Stepwise editing of an antibody Fv against cytochrome c oxidase assembly factor 6

A helix-borne tryptophan was the most distinctive residue of the site on the target, cytochrome c oxidase assembly factor 6 from Saccharomycetales. The site also took in the amino-terminal loop and helical surfaces that mixed charged and hydrophobic side chains. All structures and binding outcomes described here were computed, not measured.

Target sequence: MGLFSKEKSPEAPNRSKREKCWESRDIYFKCLDRIDVVNPLDKNVQDKISKNCSKEDAQFQKDCVASWVKYFKEKRPFDIKKEKILREAAEQQANAKIEK

Starting Fv: VH: EVQLQESGPSLVKPSQTLSLTCSVTGDSVTRRIWSWIRKFPGNKLEYMGYIEPDGDTEYHPSLKSRISITRDTSKNQYYLQLNSVTTEDTATYYCASDDGSVWGAGTTVTVSS VL: DIVLTQSPATLSVTPGDSVSLSCRASQSVKRNLHWYQQKSHESPRLLIKYAVIKESGIPSRFSGSGSGTDFTLSINSVETEDFGMYFCQQSREWPSTFGGGTKLEIK

In silico complex, binder last:
Amino acid sequence: MGLFSKEKSPEAPNRSKREKCWESRDIYFKCLDRIDVVNPLDKNVQDKISKNCSKEDAQFQKDCVASWVKYFKEKRPFDIKKEKILREAAEQQANAKIEK
Amino acid sequence: EVQLQESGPSLVKPSQTLSLTCSVTGDSVTRRIWSWIRKFPGNKLEYMGYIEPDGDTEYHPSLKSRISITRDTSKNQYYLQLNSVTTEDTATYYCASDDGSVWGAGTTVTVSS
Amino acid sequence: DIVLTQSPATLSVTPGDSVSLSCRASQSVKRNLHWYQQKSHESPRLLIKYAVIKESGIPSRFSGSGSGTDFTLSINSVETEDFGMYFCQQSREWPSTFGGGTKLEIK
């Protein structure tokens, strides 16, 4: 019913399916991290993914509806770039404080 | 390249249902999280809710009893339905992508007898 | 809900002035704080995302800083097209909330 109590409802199967979807996504994305693939939709990396992360990709596609799979794959390059920019900004701020 | 356009009535009577349409071009309504946001007189903005790629929704707690966000994938549109409106629902209504990068032009809705 | 307090409510300046707009959150939003501009009769325009990341196409005179509860939008050398409303938004907790806005107007 309400999202505020979703964690405490054992009869909220949509919550359980979403958690499995996100867990399988994270496992797949960790595999992509290991083979240094940022954009899993890039045609040039498909063979590399197939050889190294095919089981993780299959499980991700099984646990998530297709629209979520596409959404997460498209979003991944942005999220990686965002985290890089934010990490670099924090490092620059820390280094400036050390100099002073 | 992605464009959003709101459509619907500009005047709604109290106790009636407000129904708005957001037409999406340049992207699929299933590829992003899409939002409804409104701006009241006096420049107060409220994030009303959103619809996810799988069709699941999230609503502002204060609106949860009377709001519905739905979509039609064949028309590439998503919708806002707000039941039992009062004059306090008078606002400019926007559809937007959830990352704030794309907004519709907005449609002003007045609730008045 | 997380309350965002923007100050000042109105800021009157001459083109060429440099200004800073403040947004303070009632609890930490980390870096999940975004800035919008809204000119009269237009929809909001995203300027800065995640406190510090400038959106594509936004002029270099705009910049953002801060984390946690205190955030600043800076405009170096205000231009005539910059007058209008400025809003901050947090996306750390649902419901996402907006500040009350700062009106930037010509002196």

Binder residues carry the prefix H: for the heavy chain or L: for the light chain, and target residues have no prefix. Numbering is sequential along each chain and follows no antibody scheme. At the start, CDR-H2 lay against S67, W68 and Y71 and formed salt bridges with R18, while CDR-L2 rested on K82, I85 and L86.

Step 1 combined L:R31Y in CDR-L1 with the framework edit L:K49N. The arginine had only grazed L86, A90 and Q93, and the lysine had lain against F78. Predicted affinity improved greatly over the starting design, and both edits were carried forward. The tyrosine packed against L86 and hydrogen-bonded to Q93, while the asparagine just reached M1 and F78. Elsewhere, H:Y50 met F4, L:H34 met M1, and L:Y50 gained a hydrogen bond to the M1 backbone. A ring with a polar tip plausibly suited the neighbouring leucine and glutamine, but neither edit was tested alone.

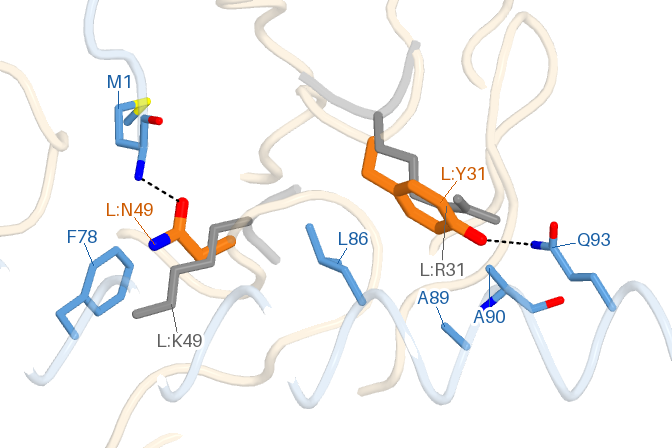
L:R31Y and L:K49N beside M1, F78, L86 and Q93, with old side chains in gray, new ones in orange and target residues in blue. The close-ups each come from a single predicted structure, whose polar contacts are dashed; some don't hold up in repeat predictions, and the text doesn't count them.

Step 2 made the edit L:Y50D in CDR-L2, where the tyrosine had contacted M1, F78, K82 and L86 and bonded to the M1 backbone. The modelled hold on the target became looser than that of the best design so far, and the edit was dropped. The aspartate stayed against K82 and L86 and formed a salt bridge with K82. The pose shifted, L:N49 hydrogen-bonded to K82, and H:D99 and L:H34 left M1. The new charge pair apparently could not replace a ring spanning helix and loop.

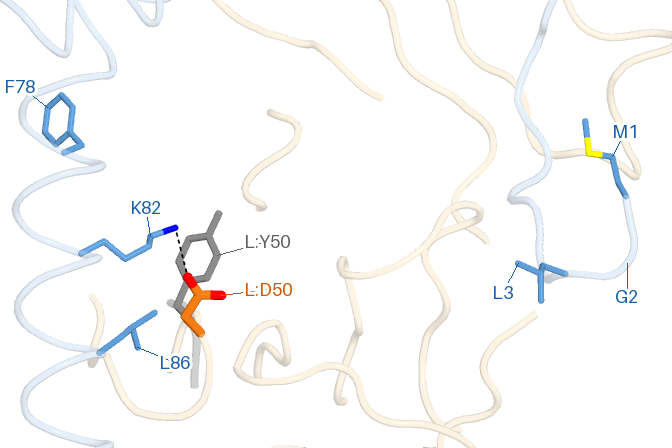
L:Y50D with target residues M1, F78, K82 and L86.

Step 3 introduced H:E52D in CDR-H2, shortening a glutamate that had formed a salt bridge with R18 and rested on W68. This variant was predicted to bind less tightly than the best design so far and was set aside. The aspartate kept W68 but lost R18. Nearby H:D54 lost its own bonds to R18 and W68, and H:D99 lost M1. A carboxylate held closer to the backbone may have disturbed the loop's polar network.

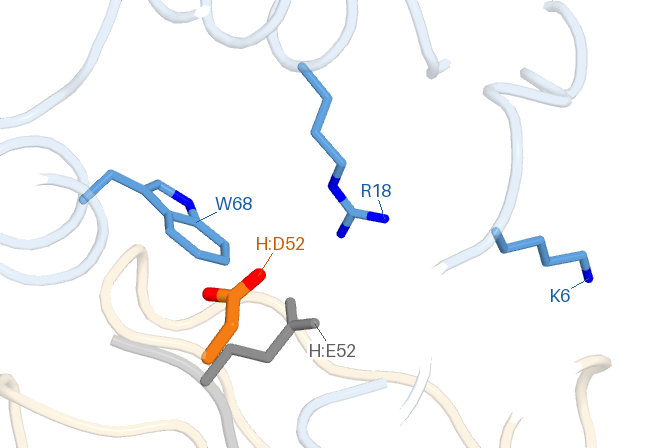
H:E52D with target residues K6, R18 and W68.

Step 4 tested L:I53R in CDR-L2, where the isoleucine had sat against K82 and I85. Predicted binding deteriorated sharply, and the isoleucine was retained. The variant could not be placed reliably on the target, so its contacts were unknown. A positive charge was probably ill suited to a position between a lysine and a hydrophobic side chain.

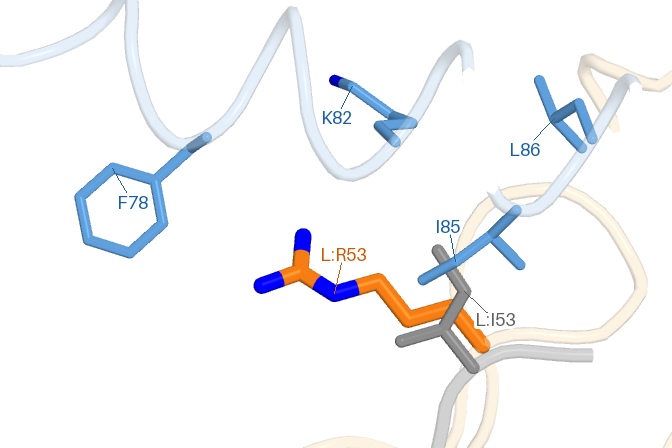
L:I53R with target residues F78, K82, I85 and L86.

Step 5 made the edit H:D54E in CDR-H2. The aspartate had formed a salt bridge with R18 and had both packed against and hydrogen-bonded to W68. Computed affinity declined steeply from the best design so far, and the edit was discarded. No dependable binding arrangement emerged. Because the charge was unchanged, the result suggested that this position had little tolerance for a longer side chain.

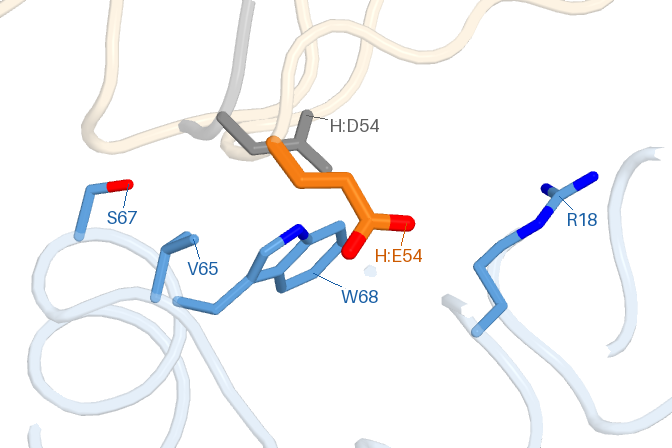
H:D54E with target residues R18, V65, S67 and W68.

Step 6 paired H:D54W with H:G100I in CDR-H3. The aspartate had linked R18 and W68, and the glycine had merely brushed M1. The predicted hold was far looser, and neither edit was kept. The tryptophan lay against R18, C21, V65 and W68 without the former polar bonds, and the isoleucine found no lasting contact. H:D98 gained a hydrogen bond to Y71, but H:I33 lost Y71, H:E52 lost W68, and H:P53 lost its backbone bond to S67. The large ring may have displaced its neighbours, although the effects of the two edits could not be separated.

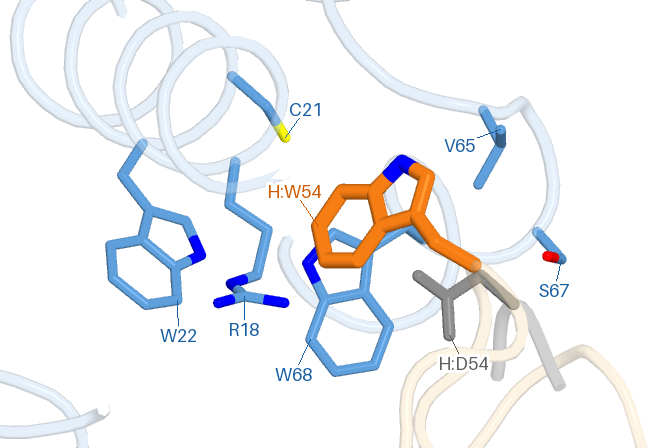
H:D54W with target residues R18, C21, V65 and W68.

Step 7 introduced H:D99E in CDR-H3, where the aspartate had rested on M1. The variant was expected to bind about as tightly as the best design so far, which stayed in place. The glutamate only skimmed M1, and L:Y50 lost its hydrogen bond to the M1 backbone. These particular contacts therefore seemed to contribute little.

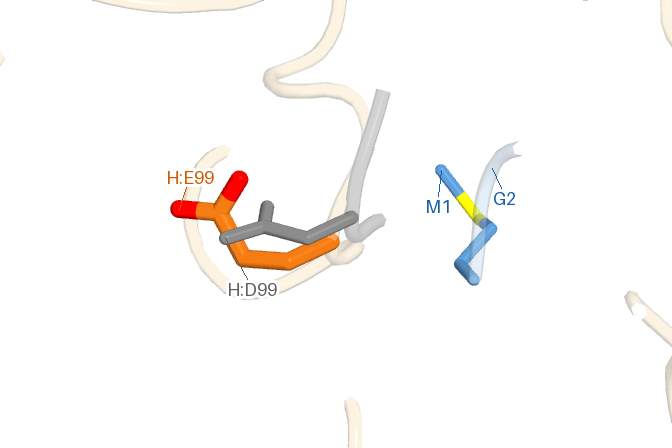
H:D99E with target residues M1 and G2.

Step 8 tested H:R31F in CDR-H1. The arginine had formed a salt bridge with E74 but had also lain near the like charge of K70. Predicted binding improved, and the edit was carried forward. The phenylalanine settled against S67 and K70, while the packing of H:D99 and the hydrogen bond of L:Y50 to M1 were lost. Relief of repulsion, together with a ring able to cover the lysine's hydrocarbon stem, probably outweighed the missing salt bridge.

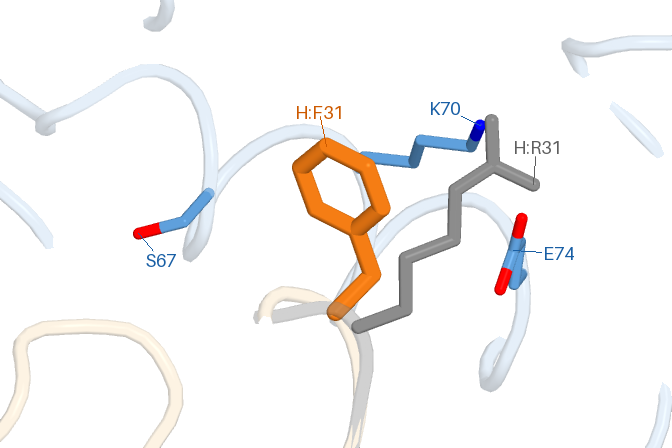
H:R31F with target residues S67, K70 and E74.

Step 9 made the edit H:Y50L in CDR-H2, where the tyrosine at this stage had only a glancing contact with K6. The modelled hold was neither clearly tighter nor looser, and the tyrosine stayed. The leucine made a similarly faint contact with F4, consistent with a peripheral position that did not require a ring.

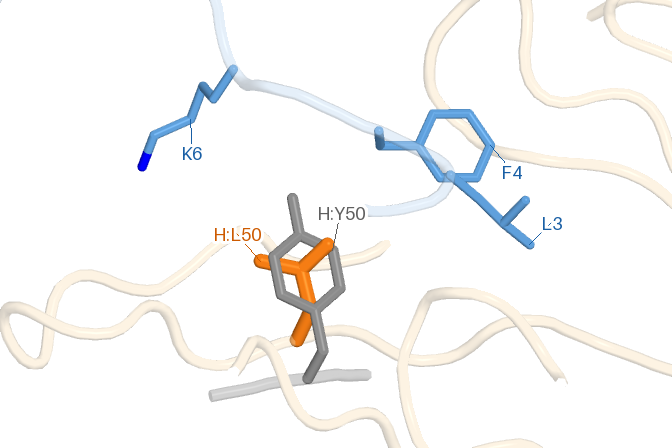
H:Y50L with target residues L3, F4 and K6.

Step 10 introduced L:H34L in CDR-L1, replacing a histidine with no consistent target contact in the best design so far. The variant was predicted to bind far less tightly and was dropped. The leucine also lacked a stable contact, while L:Y31 lost its packing against A89 and L:S67 its hydrogen bond to Q93. Contacts at the edited position did not explain the decline. This residue usually lies near the junction of the variable domains, so the histidine may have supported the binding loops indirectly.

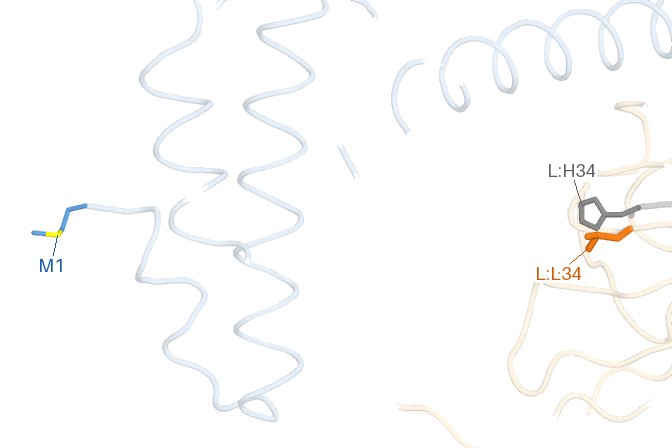
L:H34L with target residue M1.

Step 11 combined H:P53Y in CDR-H2 with L:I53L in CDR-L2. The proline had nestled against S67, W68 and Y71, with a backbone hydrogen bond to S67, and the isoleucine had contacted K82 and I85. Computed binding deteriorated greatly, and both edits were discarded. No trustworthy pose was obtained. Exchanging a compact, rigid proline for tyrosine could have distorted the loop, but a contribution from the differently branched leucine could not be excluded.

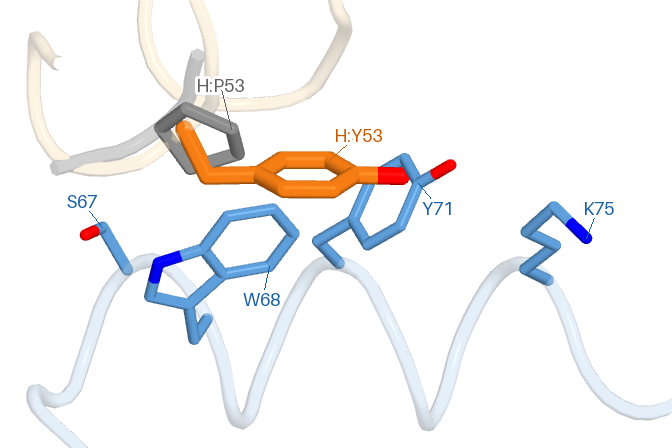
H:P53Y, laid onto the earlier design's pose, with target residues S67, W68, Y71 and K75.

Step 12 paired H:F31V in CDR-H1 with L:S91D in CDR-L3. The phenylalanine had covered S67 and K70, and the serine had scarcely reached the target's L3. Predicted affinity declined from the best design so far, and neither edit was kept. The valine contacted K70 alone, the aspartate grazed M1, and H:D98 gained packing against M1. Lost coverage of S67, a new charge near the hydrophobic amino terminus, or both could have been responsible.

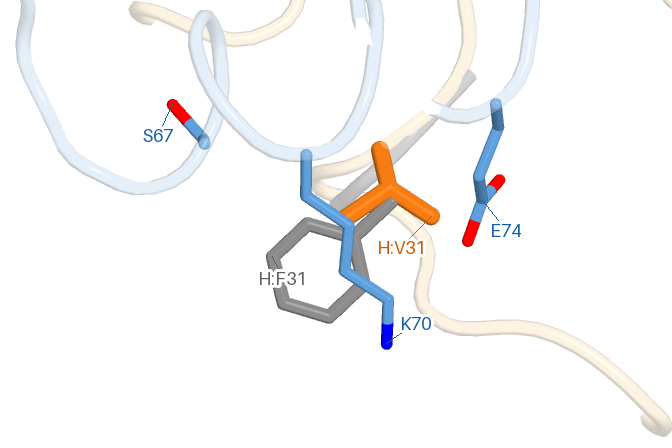
H:F31V with target residues S67, K70 and E74.

Step 13 tested L:I53M, again replacing the isoleucine that had lain against K82 and I85. The modelled hold on the target became tighter, and the edit was carried forward. The methionine preserved those contacts and also reached F78. Its longer, flexible side chain probably fitted further along this hydrophobic surface without the charge that arginine had brought.

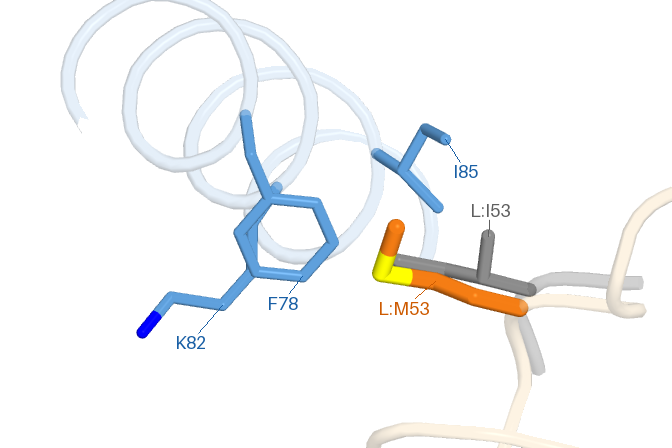
L:I53M with target residues F78, K82 and I85.

Step 14 made the edit H:E52L, removing the glutamate that had paired with R18 and rested on W68. The variant was predicted to bind about as tightly as the best design so far and was not adopted. The leucine kept W68 without the R18 salt bridge, and H:E58 gained a salt bridge with R15, which may have compensated. The charge at H:52 thus appeared dispensable, suggesting that the earlier aspartate had suffered more from disturbing H:D54.

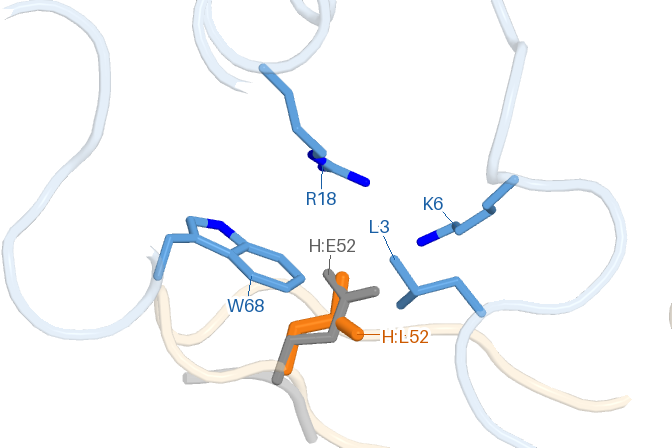
H:E52L with target residues L3, K6, R18 and W68.

Step 15 introduced L:Y50E. The tyrosine had contacted M1, F78, K82 and L86 and had regained its hydrogen bond to the M1 backbone. Predicted binding deteriorated sharply, and the tyrosine was retained. Like aspartate before it, the glutamate stayed against K82 and L86 and formed a salt bridge with K82, but gave up M1 and F78. L:M53 also lost F78. Both acids thus pointed to broad aromatic packing mattering more here than charge pairing.

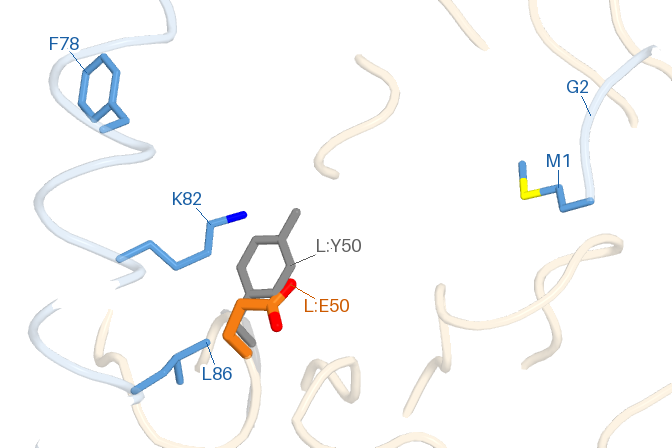
L:Y50E with target residues M1, F78, K82 and L86.

The best design overall came from step 13 and carried L:R31Y, L:K49N, H:R31F and L:I53M. It was predicted to bind far better than the starting Fv, and its interface was modelled with confidence.

Final Fv: VH: EVQLQESGPSLVKPSQTLSLTCSVTGDSVTFRIWSWIRKFPGNKLEYMGYIEPDGDTEYHPSLKSRISITRDTSKNQYYLQLNSVTTEDTATYYCASDDGSVWGAGTTVTVSS VL: DIVLTQSPATLSVTPGDSVSLSCRASQSVKYNLHWYQQKSHESPRLLINYAVMKESGIPSRFSGSGSGTDFTLSINSVETEDFGMYFCQQSREWPSTFGGGTKLEIK

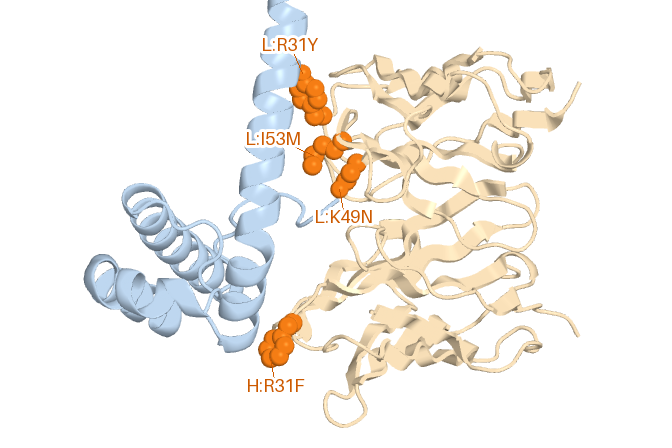
The whole final complex, with the target in pale blue, the binder in pale orange and side chains that differ from the start as orange spheres.

Around R18 and W68, the predictions favored a CDR-H2 that kept the compact H:P53 and the short acid H:D54, with H:D56 also pairing with R18 and either glutamate or leucine at H:52. Beside S67 and K70, they preferred phenylalanine to arginine at H:31. From F78 to Q93, they favored uncharged side chains with broad packing: tyrosine at L:50, methionine at L:53, and tyrosine at L:31 together with asparagine at L:49. Histidine was preferred to leucine at L:34, while H:50 and H:99 tolerated the edits tried. The changes to avoid, by these predictions, were acids at L:50 even when they paired with K82, a positive charge at L:53, aspartate at H:52, a longer acid at H:54 and, less certainly, large rings at H:53 or H:54.